Supplementary Note: Side-chain swaps in a nanobody directed at a Kaistiaceae proteophosphoglycan

The target is a proteophosphoglycan from Kaistiaceae, and the sequence used here may be only one domain of it.

Target sequence: MAVSALDALAARAAAASGPLPVERWDPACRGAIDIAIDRAGVWWHEGRPIRREGLVRLFSRILRREPDGGYALVTPLERLSIRVANVPLLAVDMAAEGEGADERLVFLTNVGELVAAGPDRPLRFTVEPGRGDLVPYLTVRPGIEARLERALVMPLVERGQVEGGLFGVRSAGVFFAIGAAP

Starting nanobody sequence, numbered sequentially along the chain: QVQLQESGGGLVQAGGSLRLSCAASGGTGRIIAMGWFRQAPGKEREFVAASLRSGGFKYYADSVRGRFTISRDNAKNTVYLEMNSLKPEDTAVYYCAALTRVDYLLDDEDAYAFWGQGTQVTVSS

The predicted pose of the binder on its target:
């Protein structure tokens, strides 16, 4: 059976699941792979969607933001640049965990990771031109963000409160400002 | 202490259906997600499906997508796995599990702190 470029990369990604973070790898071999992540969070290879969700999850583990602002899939052997239209991940669900001052907002990404918003994984907020829609982003790991899907925006805002003249949301002891208080 | 009790396993012909149930009791307010894993004879335990306690998203292994449906009844602290179009390769012990921690993948068995005893599902050809 011929080994596709995706299957070869998957094998290297599986072998690379050692104890060290991907950001420490500095492979000599540098190139590109025709993989793109669109604004809907769909991964494409050579113009076709990657429908094997396990493969997408595996590749998301070796995804890195590079110093030039681009993105790559990185193993100990090679660094392969990819294209990302916005941010590489989506937050597709949300739950609250804990009580009172210890409450945390927990997000599920489209690649199956649970992430609590907090000091090391902040929320940031933008406003899209035109209609002025609020677009929240969650830091999943250094340089890697998830955009919140639209359906999560209202539930998030409904948990908001005013602190010091600013409207925002609190998670894990941190207040993440959205804007000026009404 | 979270406790999980599965039910609904059994013997079924290929192409048939079963519905598994898992009732959670004890400190259930700590649960972030509930899910199902399975272990066939001679194989490692593998992820099947999971659902957040307070969200609508349902997460499935590729091998069961379109055939299995996870659902929940929060009033009863119960999660269900509706298994349709069953195949002999679905034969396994099915375990219910509860996740109480973040920073793990939802399909990582190490993320799940509490486990049921398992219920046997056998699919005959």
């Amino acid at each position: 059976m011929a080994v596709s470029a995706l299957d070869a990369l998957a094998a290297r990604a599986a072998a690379a699941s050692g104890p060290l973070p991907v950001e420490r790898w500095d492979p000599a071999c540098r190139g590109a792979i025709d993989i793109a992540i669109d604004r809907a969070g769909v991964w494409w290879h050579e113009g076709r969607p990657i429908r094997r969700e396990g493969l997408v999850r595996l590749f998301s583990r070796i995804l890195r933001r590079e110093p030039d602002g681009g993105y790559a899939l990185v193993t100990p052997l090679e660094r392969l640049s990819i294209r990302v239209a916005n941010v590489p991940l989506l937050a597709v669900d949300m739950a609250a965990e804990g009580e009172g001052a210890d409450e945390r907002l927990v997000f599920l990404t489209n690649v199956g990771e649970l992430v609590a918003a907090g000091p090391d994984r902040p929320l940031r907020f933008t406003v899209e031109p035109g209609r002025g829609d609020l677009v929240p982003y969650l830091t999943v790991r250094p340089g890697i963000e998830a955009r919140l899907e639209r359906a999560l925006v209202m539930p998030l805002v409904e948990r908001g409160q005013v602190e010091g003249g600013l409207f925002g949301v609190r998670s894990a002891g941190v207040f993440f400002a959205i804007g000026a208080a009404p | 202490q979270v406790q999980l009790q599965e039910s609904g396993g059994g013997l079924v012909q290929a192409g048939g259906s079963l519905r598994l149930s898992c009732a959670a009791s004890g400190g259930t307010g700590r649960i972030i997600a509930m899910g199902w894993f399975r272990q066939a004879p001679g194989k490692e335990r593998e992820f099947v499906a999971a659902s957040l306690r307070s969200g609508g998203f349902k997460y499935y292994a590729d091998s069961v997508r379109g055939r299995f449906t996870i659902s929940r009844d929060n009033a009863k602290n119960t999660v269900y796995l509706e298994m349709n179009s069953l195949k002999p390769e679905d034969t396994a012990v099915y375990y219910c599990a509860a996740l109480t921690r973040v920073d793990y993948l939802l399909d990582d068995e190490d993320a799940y702190a509490f486990w049921g005893q398992g219920t046997q599902v056998t699919v005959s050809s």

The structures and the direction of every binding change described here were computed, and no measurement has confirmed them.

Round 1 tests aspartate in place of Tyr59, in the nanobody's second binding loop (CDR2). The swap is expected to reduce affinity relative to the starting design, which remains the parent. In that parent, Tyr59 hydrogen-bonds to target Arg57 and lies against both Arg57 and target Gly112. With aspartate, the model no longer gives a dependable placement of the nanobody, so the new contacts cannot be read. Aspartate could in principle attract Arg57 by charge, but it is small and has no aromatic ring, and the loss of that broad surface probably matters more.

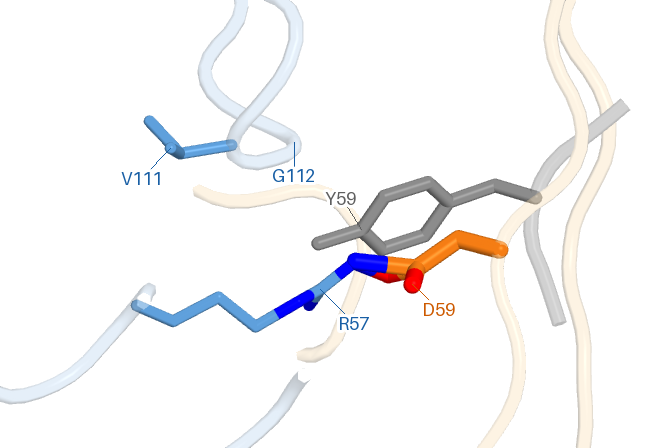
Close-up of aspartate in place of Tyr59, with the old side chain in gray, the new one in orange, and target residues Arg57, Val111 and Gly112 in blue. Dashes in these pictures mark polar contacts in a single prediction; the text counts only contacts that most of the models share.

Round 2 makes two swaps together: phenylalanine in place of Ser54 in CDR2, and leucine in place of Asp103 in the third loop, CDR3. The pair is disfavored by the calculation, and the starting design stays the parent. Ser54 makes only slight contact with target Met94, Ala95 and Ala96. Asp103 does more: its backbone pairs with the backbone of target Leu114, and its side chain forms a salt bridge with target Arg121. The double variant has no reliable modelled arrangement. Leucine cannot form a salt bridge, which may contribute to the result, but the two swaps were not separated and neither can be blamed alone.

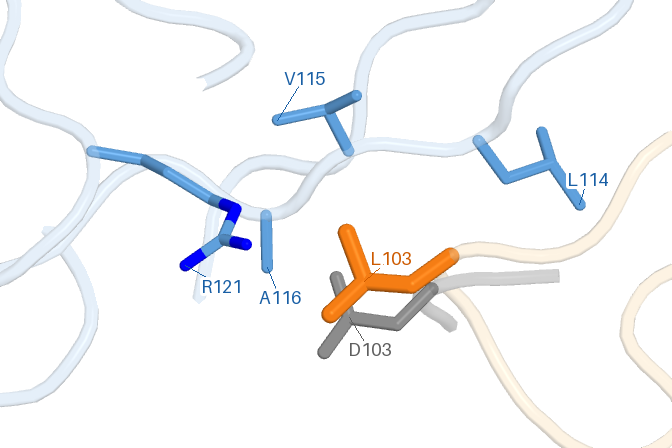
Close-up of leucine in place of Asp103, with target residues Leu114, Val115, Ala116 and Arg121.

Round 3 places arginine in place of Ser54. The modelled interaction gets much stronger, and Arg54 is carried forward in a new parent. The direct contacts change little: serine grazes Met94, Ala95 and Ala96 of the target, and arginine grazes the same three plus Glu97. Elsewhere, the Tyr59 side chain gains a hydrogen bond to the backbone of target Gly112, and nanobody Leu105 now rests against target Arg61. A plausible reason for the gain is charge, since arginine is positive and Glu97 is negative, although no salt bridge is modelled between them at this stage. The light contacts alone do not account for so large an effect.

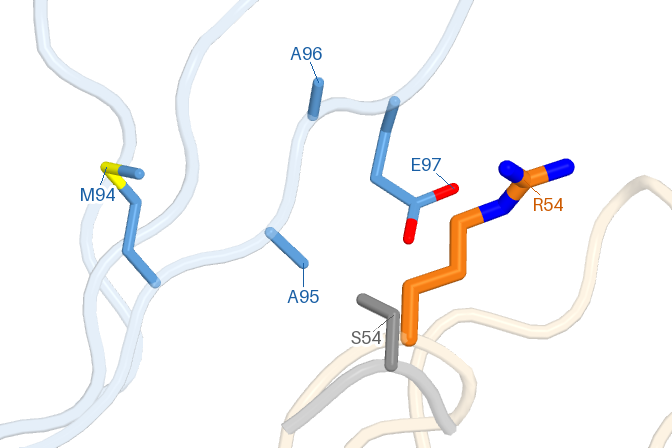
Close-up of arginine in place of Ser54, with target residues Met94, Ala95, Ala96 and Glu97.

Round 4 examines valine in place of Phe57, also in CDR2. The modelled interface deteriorates, and the Arg54 parent is kept. Phe57 lies against target Val92 and Asp93, and its backbone hydrogen-bonds to Asp93. Valine keeps all of this and even adds a contact with target Leu108, so the listed contacts do not explain the loss. One possibility is that valine, being smaller and not aromatic, covers less of this surface.

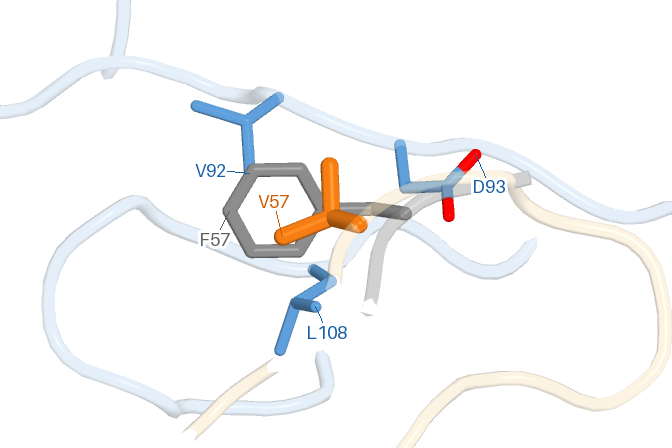
Close-up of valine in place of Phe57, with target residues Val92, Asp93 and Leu108.

Round 5 puts glutamate in place of Tyr59. This is expected to hurt binding badly, and the parent does not change. In the current parent, the Tyr59 side chain hydrogen-bonds to target Arg57 and to the backbone of Gly112, while also packing against both residues. The glutamate variant yields no trustworthy pose. Glutamate is longer than aspartate and carries the same negative charge, yet it too lacks the aromatic surface that tyrosine lays over Arg57 and Gly112, which is the likeliest common weakness.

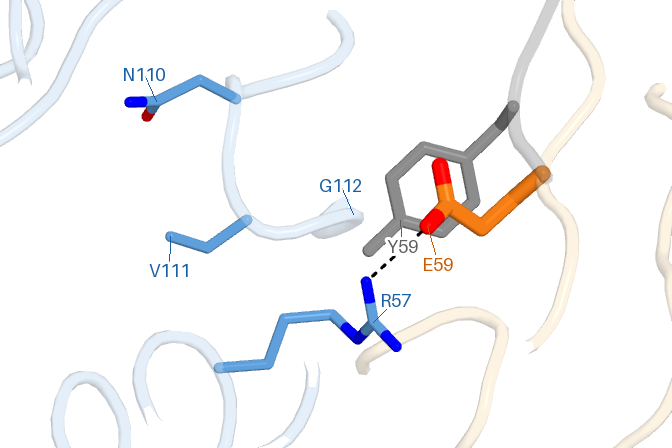
Close-up of glutamate in place of Tyr59, with target residues Arg57, Asn110, Val111 and Gly112.

Round 6 returns to aspartate in place of Tyr59, now with Arg54 present. The calculation strongly disfavors it, and the parent again stands. What is at stake is the same set of tyrosine contacts with Arg57 and Gly112, including the side-chain hydrogen bond to the Gly112 backbone that was absent from the starting design. Once more the model finds no dependable arrangement. The inference from round 1 still fits: an acid near Arg57 does not make up for a missing aromatic ring.

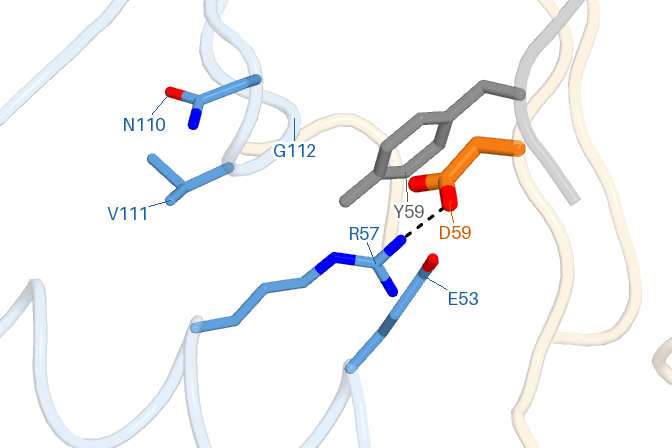
Close-up of aspartate in place of Tyr59 in the Arg54 parent, with target residues Glu53, Arg57, Asn110, Val111 and Gly112.

Round 7 introduces methionine in place of Leu52, in CDR2. The modelled interface improves, and Met52 joins Arg54 in the new parent. Leu52 packs against target Asp93 and Leu114. Methionine keeps both contacts and extends to Met94 and Ala95. At the same time, Arg54 forms a salt bridge with target Glu97. Methionine is also hydrophobic but longer and more flexible than leucine, which probably helps it cover more of this patch.

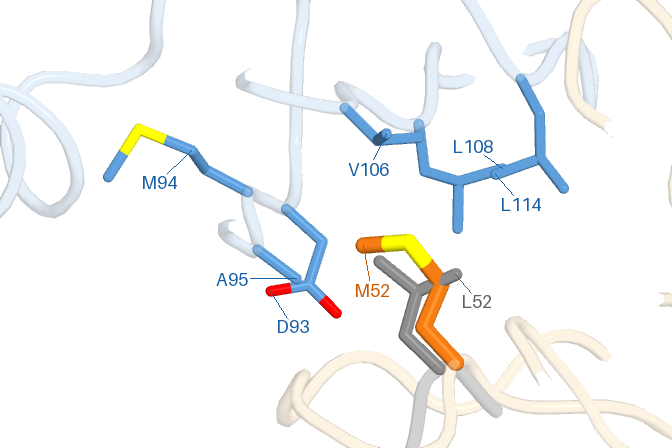
Close-up of methionine in place of Leu52, with target residues Asp93, Met94, Ala95, Val106, Leu108 and Leu114.

Round 8 tries valine in place of Ile31, in the first loop, CDR1. The predicted affinity is essentially unchanged, so the swap is not carried forward. Isoleucine only brushes target Glu97, and valine does the same. Both are hydrophobic and similar in shape, and a side chain so lightly engaged probably has little to gain or lose from a small trim.

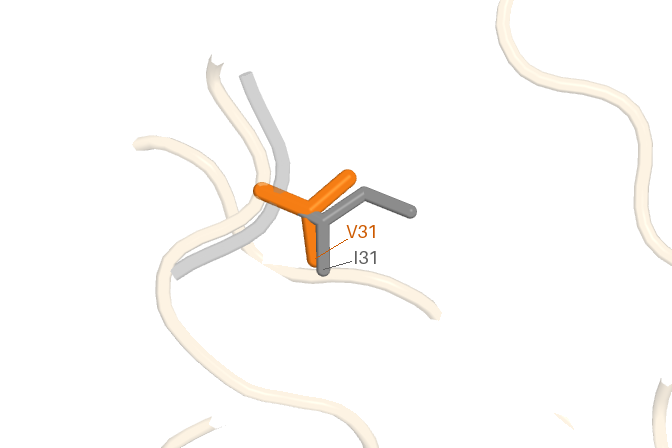
Close-up of valine in place of Ile31, where no target residue is close enough to be drawn.

Round 9 makes the matching swap next door, valine in place of Ile32. Here too the calculation sees no real difference, and the parent keeps isoleucine. Ile32 packs against target Glu97, and Val32 preserves that contact. Nanobody Asp103 additionally comes to rest against target Arg121, without a visible benefit in the prediction. The likely reason for the tie is that valine keeps the hydrophobic character of isoleucine and loses little size.

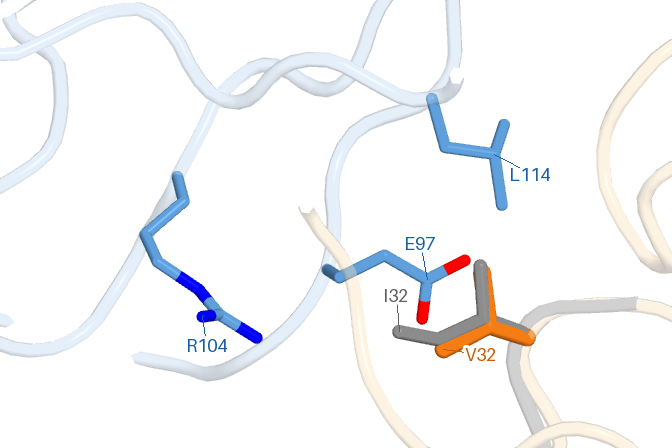
Close-up of valine in place of Ile32, with target residues Glu97, Arg104 and Leu114.

Round 10 combines two CDR3 swaps, arginine in place of Leu99 and isoleucine in place of Leu106. Together they are expected to reduce affinity, and the parent is retained. Arg99 still packs against target Leu114, as Leu99 did. Ile106 keeps its packing on Leu108 and its backbone pairing with Gly112, but exchanges contact with Leu114 for contact with Gly112. Ile32 and Val102 of the nanobody each gain a neighbor, Val106 and Leu114 respectively. Against that, the Arg54 salt bridge with Glu97 disappears, as does the packing of nanobody Asp62 on target Arg52. The lost salt bridge may contribute, but this pair alone does not show which swap is responsible.

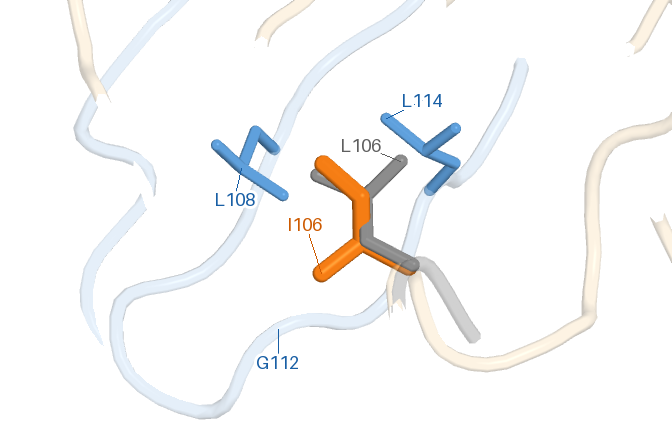
Close-up of isoleucine in place of Leu106, with target residues Leu108, Gly112 and Leu114.

Round 11 sets aspartate in place of Gly55, in CDR2. The modelled interaction becomes much weaker, and the parent is unchanged. Gly55 sits lightly beside target Asp93 and Met94, whereas Asp55 holds no stable contact with the target. The disturbance spreads: the Arg54 salt bridge with Glu97, the Gly56 backbone hydrogen bond to Asp93 and the packing of Asp62 on Arg52 are all lost, while Leu106 gains contact with Gly112. Placing a negative charge near the negative Asp93 is a likely cause.

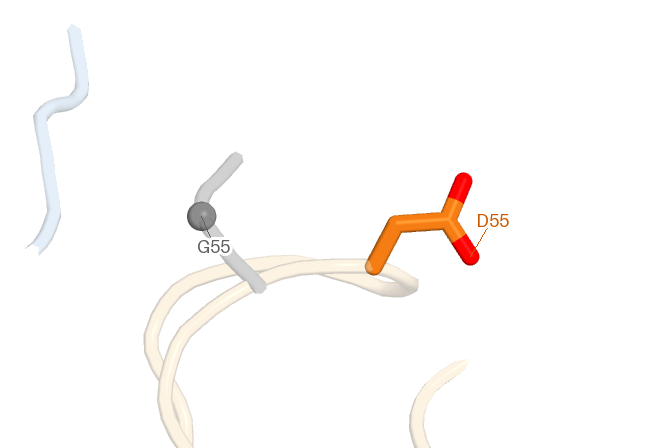
Close-up of aspartate in place of Gly55, with the old binder laid onto the new pose and no target residue close enough to be drawn.

Round 12 pairs asparagine in place of Ile32 with tyrosine in place of Val102, in CDR3. The combination is strongly disfavored by the calculation and is not kept. Tyr102 retains the valine's contacts with target Arg104, Val106 and Ala116 and adds Glu97. Asn32, by contrast, only skims Glu97 and Leu114. Asp103 gains packing on Arg121, but Met52 loses Ala95, Leu99 loses Leu114, and Arg54 loses its salt bridge with Glu97. Polar asparagine may suit the site less well than isoleucine, though the share owed to each swap is unknown.

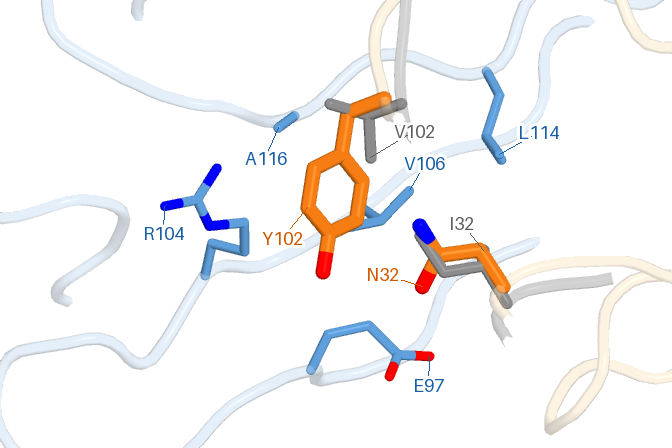
Close-up of tyrosine in place of Val102 and asparagine in place of Ile32, with target residues Glu97, Arg104, Val106, Leu114 and Ala116.

Round 13 tests arginine in place of Ile32. It is expected to hurt affinity severely, and the parent keeps isoleucine. The original side chain packs on target Glu97, so a positive charge might look attractive here. Yet the arginine variant gives no pose that can be relied on. A long, charged side chain is probably a poor substitute for a compact hydrophobic one at this position, even with an acid nearby.

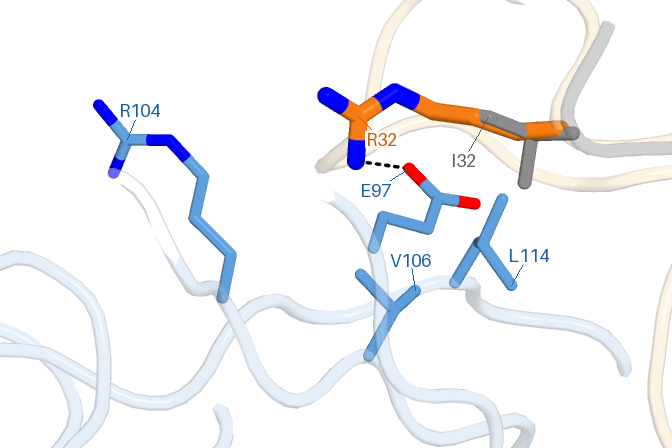
Close-up of arginine in place of Ile32, with target residues Glu97, Arg104, Val106 and Leu114.

Round 14 examines arginine in place of Leu99 by itself. The modelled interface deteriorates sharply, and the parent stands. Leu99 packs on target Leu114, while Arg99 makes only a faint contact there. The Arg54 salt bridge with Glu97 and the Tyr59 side-chain hydrogen bond to the Gly112 backbone also vanish. The probable reason is a mismatch between a charged side chain and hydrophobic Leu114. This isolates the arginine as harmful in the prediction, and so makes it a likely contributor to the loss in round 10.

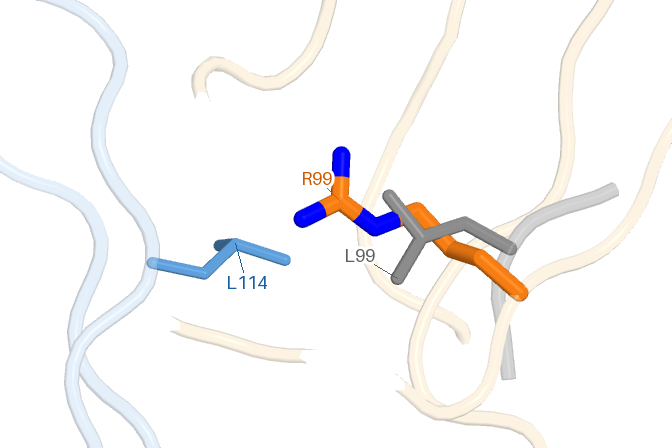
Close-up of arginine in place of Leu99, with target residue Leu114.

Round 15 places asparagine in place of Arg54. The modelled interaction gets weaker, and Arg54 is retained. Arginine forms a salt bridge with target Glu97; asparagine only touches Met94, Ala95 and Ala96 lightly. Packing of Asp62 on Arg52 and of nanobody Arg65 on target Glu53 is lost as well. Asparagine is polar but uncharged, so the missing attraction to Glu97 is the simplest explanation.

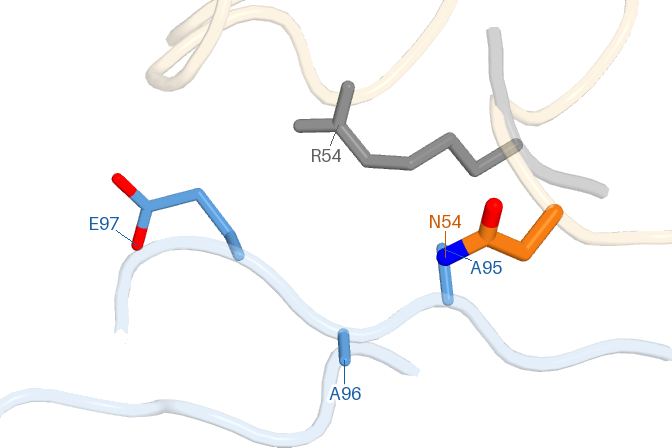
Close-up of asparagine in place of Arg54, with target residues Ala95, Ala96 and Glu97.

Round 16 joins asparagine in place of Asp103 with valine in place of Tyr104, both in CDR3. The pair is favored by the calculation, and both swaps enter the new parent. Each position keeps its backbone pairing with target Leu114. Asn103 gives up the salt bridge with Arg121 but packs against that residue, and its side chain hydrogen-bonds to the backbone of Ala116. Val104 adds packing on Leu114. A hydrophobic side chain beside Leu114 is a reasonable part of the explanation, but the swaps were not tested apart.

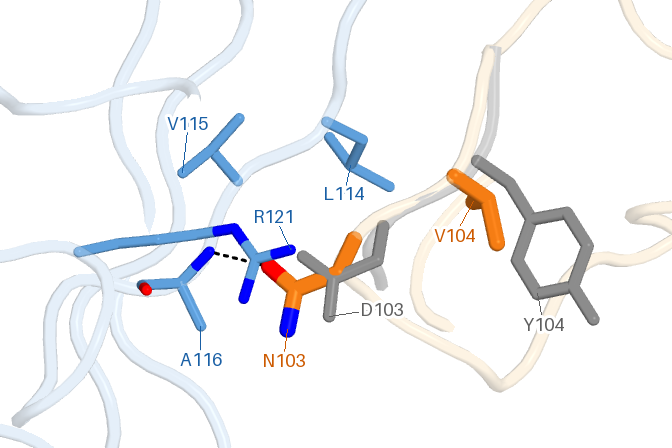
Close-up of asparagine in place of Asp103 and valine in place of Tyr104, with target residues Leu114, Val115, Ala116 and Arg121.

The best design overall is this last parent, which carries Met52, Arg54, Asn103 and Val104 and is predicted to bind far better than the starting nanobody.

Final nanobody sequence: QVQLQESGGGLVQAGGSLRLSCAASGGTGRIIAMGWFRQAPGKEREFVAASMRRGGFKYYADSVRGRFTISRDNAKNTVYLEMNSLKPEDTAVYYCAALTRVNVLLDDEDAYAFWGQGTQVTVSS

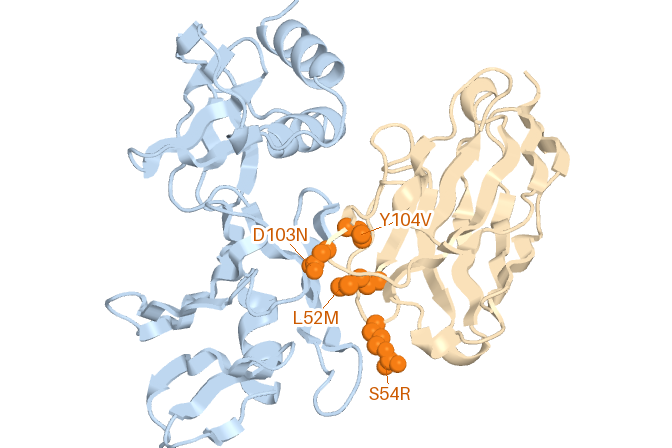
The whole final complex, with the target in pale blue, the binder in pale orange, and the side chains that differ from the start as orange spheres.

Taken together, the predictions favor a binder that matches three features of this target. Near Arg57 and Gly112, they favor tyrosine at position 59; both acids tried there fail. Near Glu97, they favor a positive charge at position 54, where arginine outperforms serine and asparagine. Along the surface formed by Asp93, Met94, Ala95 and Leu114, they favor hydrophobic side chains: methionine over leucine at 52, and leucine over arginine at 99. Position 32 tolerates isoleucine or valine but not arginine, and asparagine there is doubtful because it was tried only alongside another swap. Phenylalanine is preferred to valine at 57, though the contacts do not show why. Gly55 is best not replaced by aspartate so close to Asp93. At 103 and 104, asparagine with valine is favored as a pair, with the credit undivided. The backbone pairing of this stretch with Leu114 persists in the final model and seems worth preserving. The main things to avoid are acids beside Asp93, charged side chains against Leu114, and the assumption that an opposite charge nearby can replace a well-fitting aromatic or hydrophobic side chain.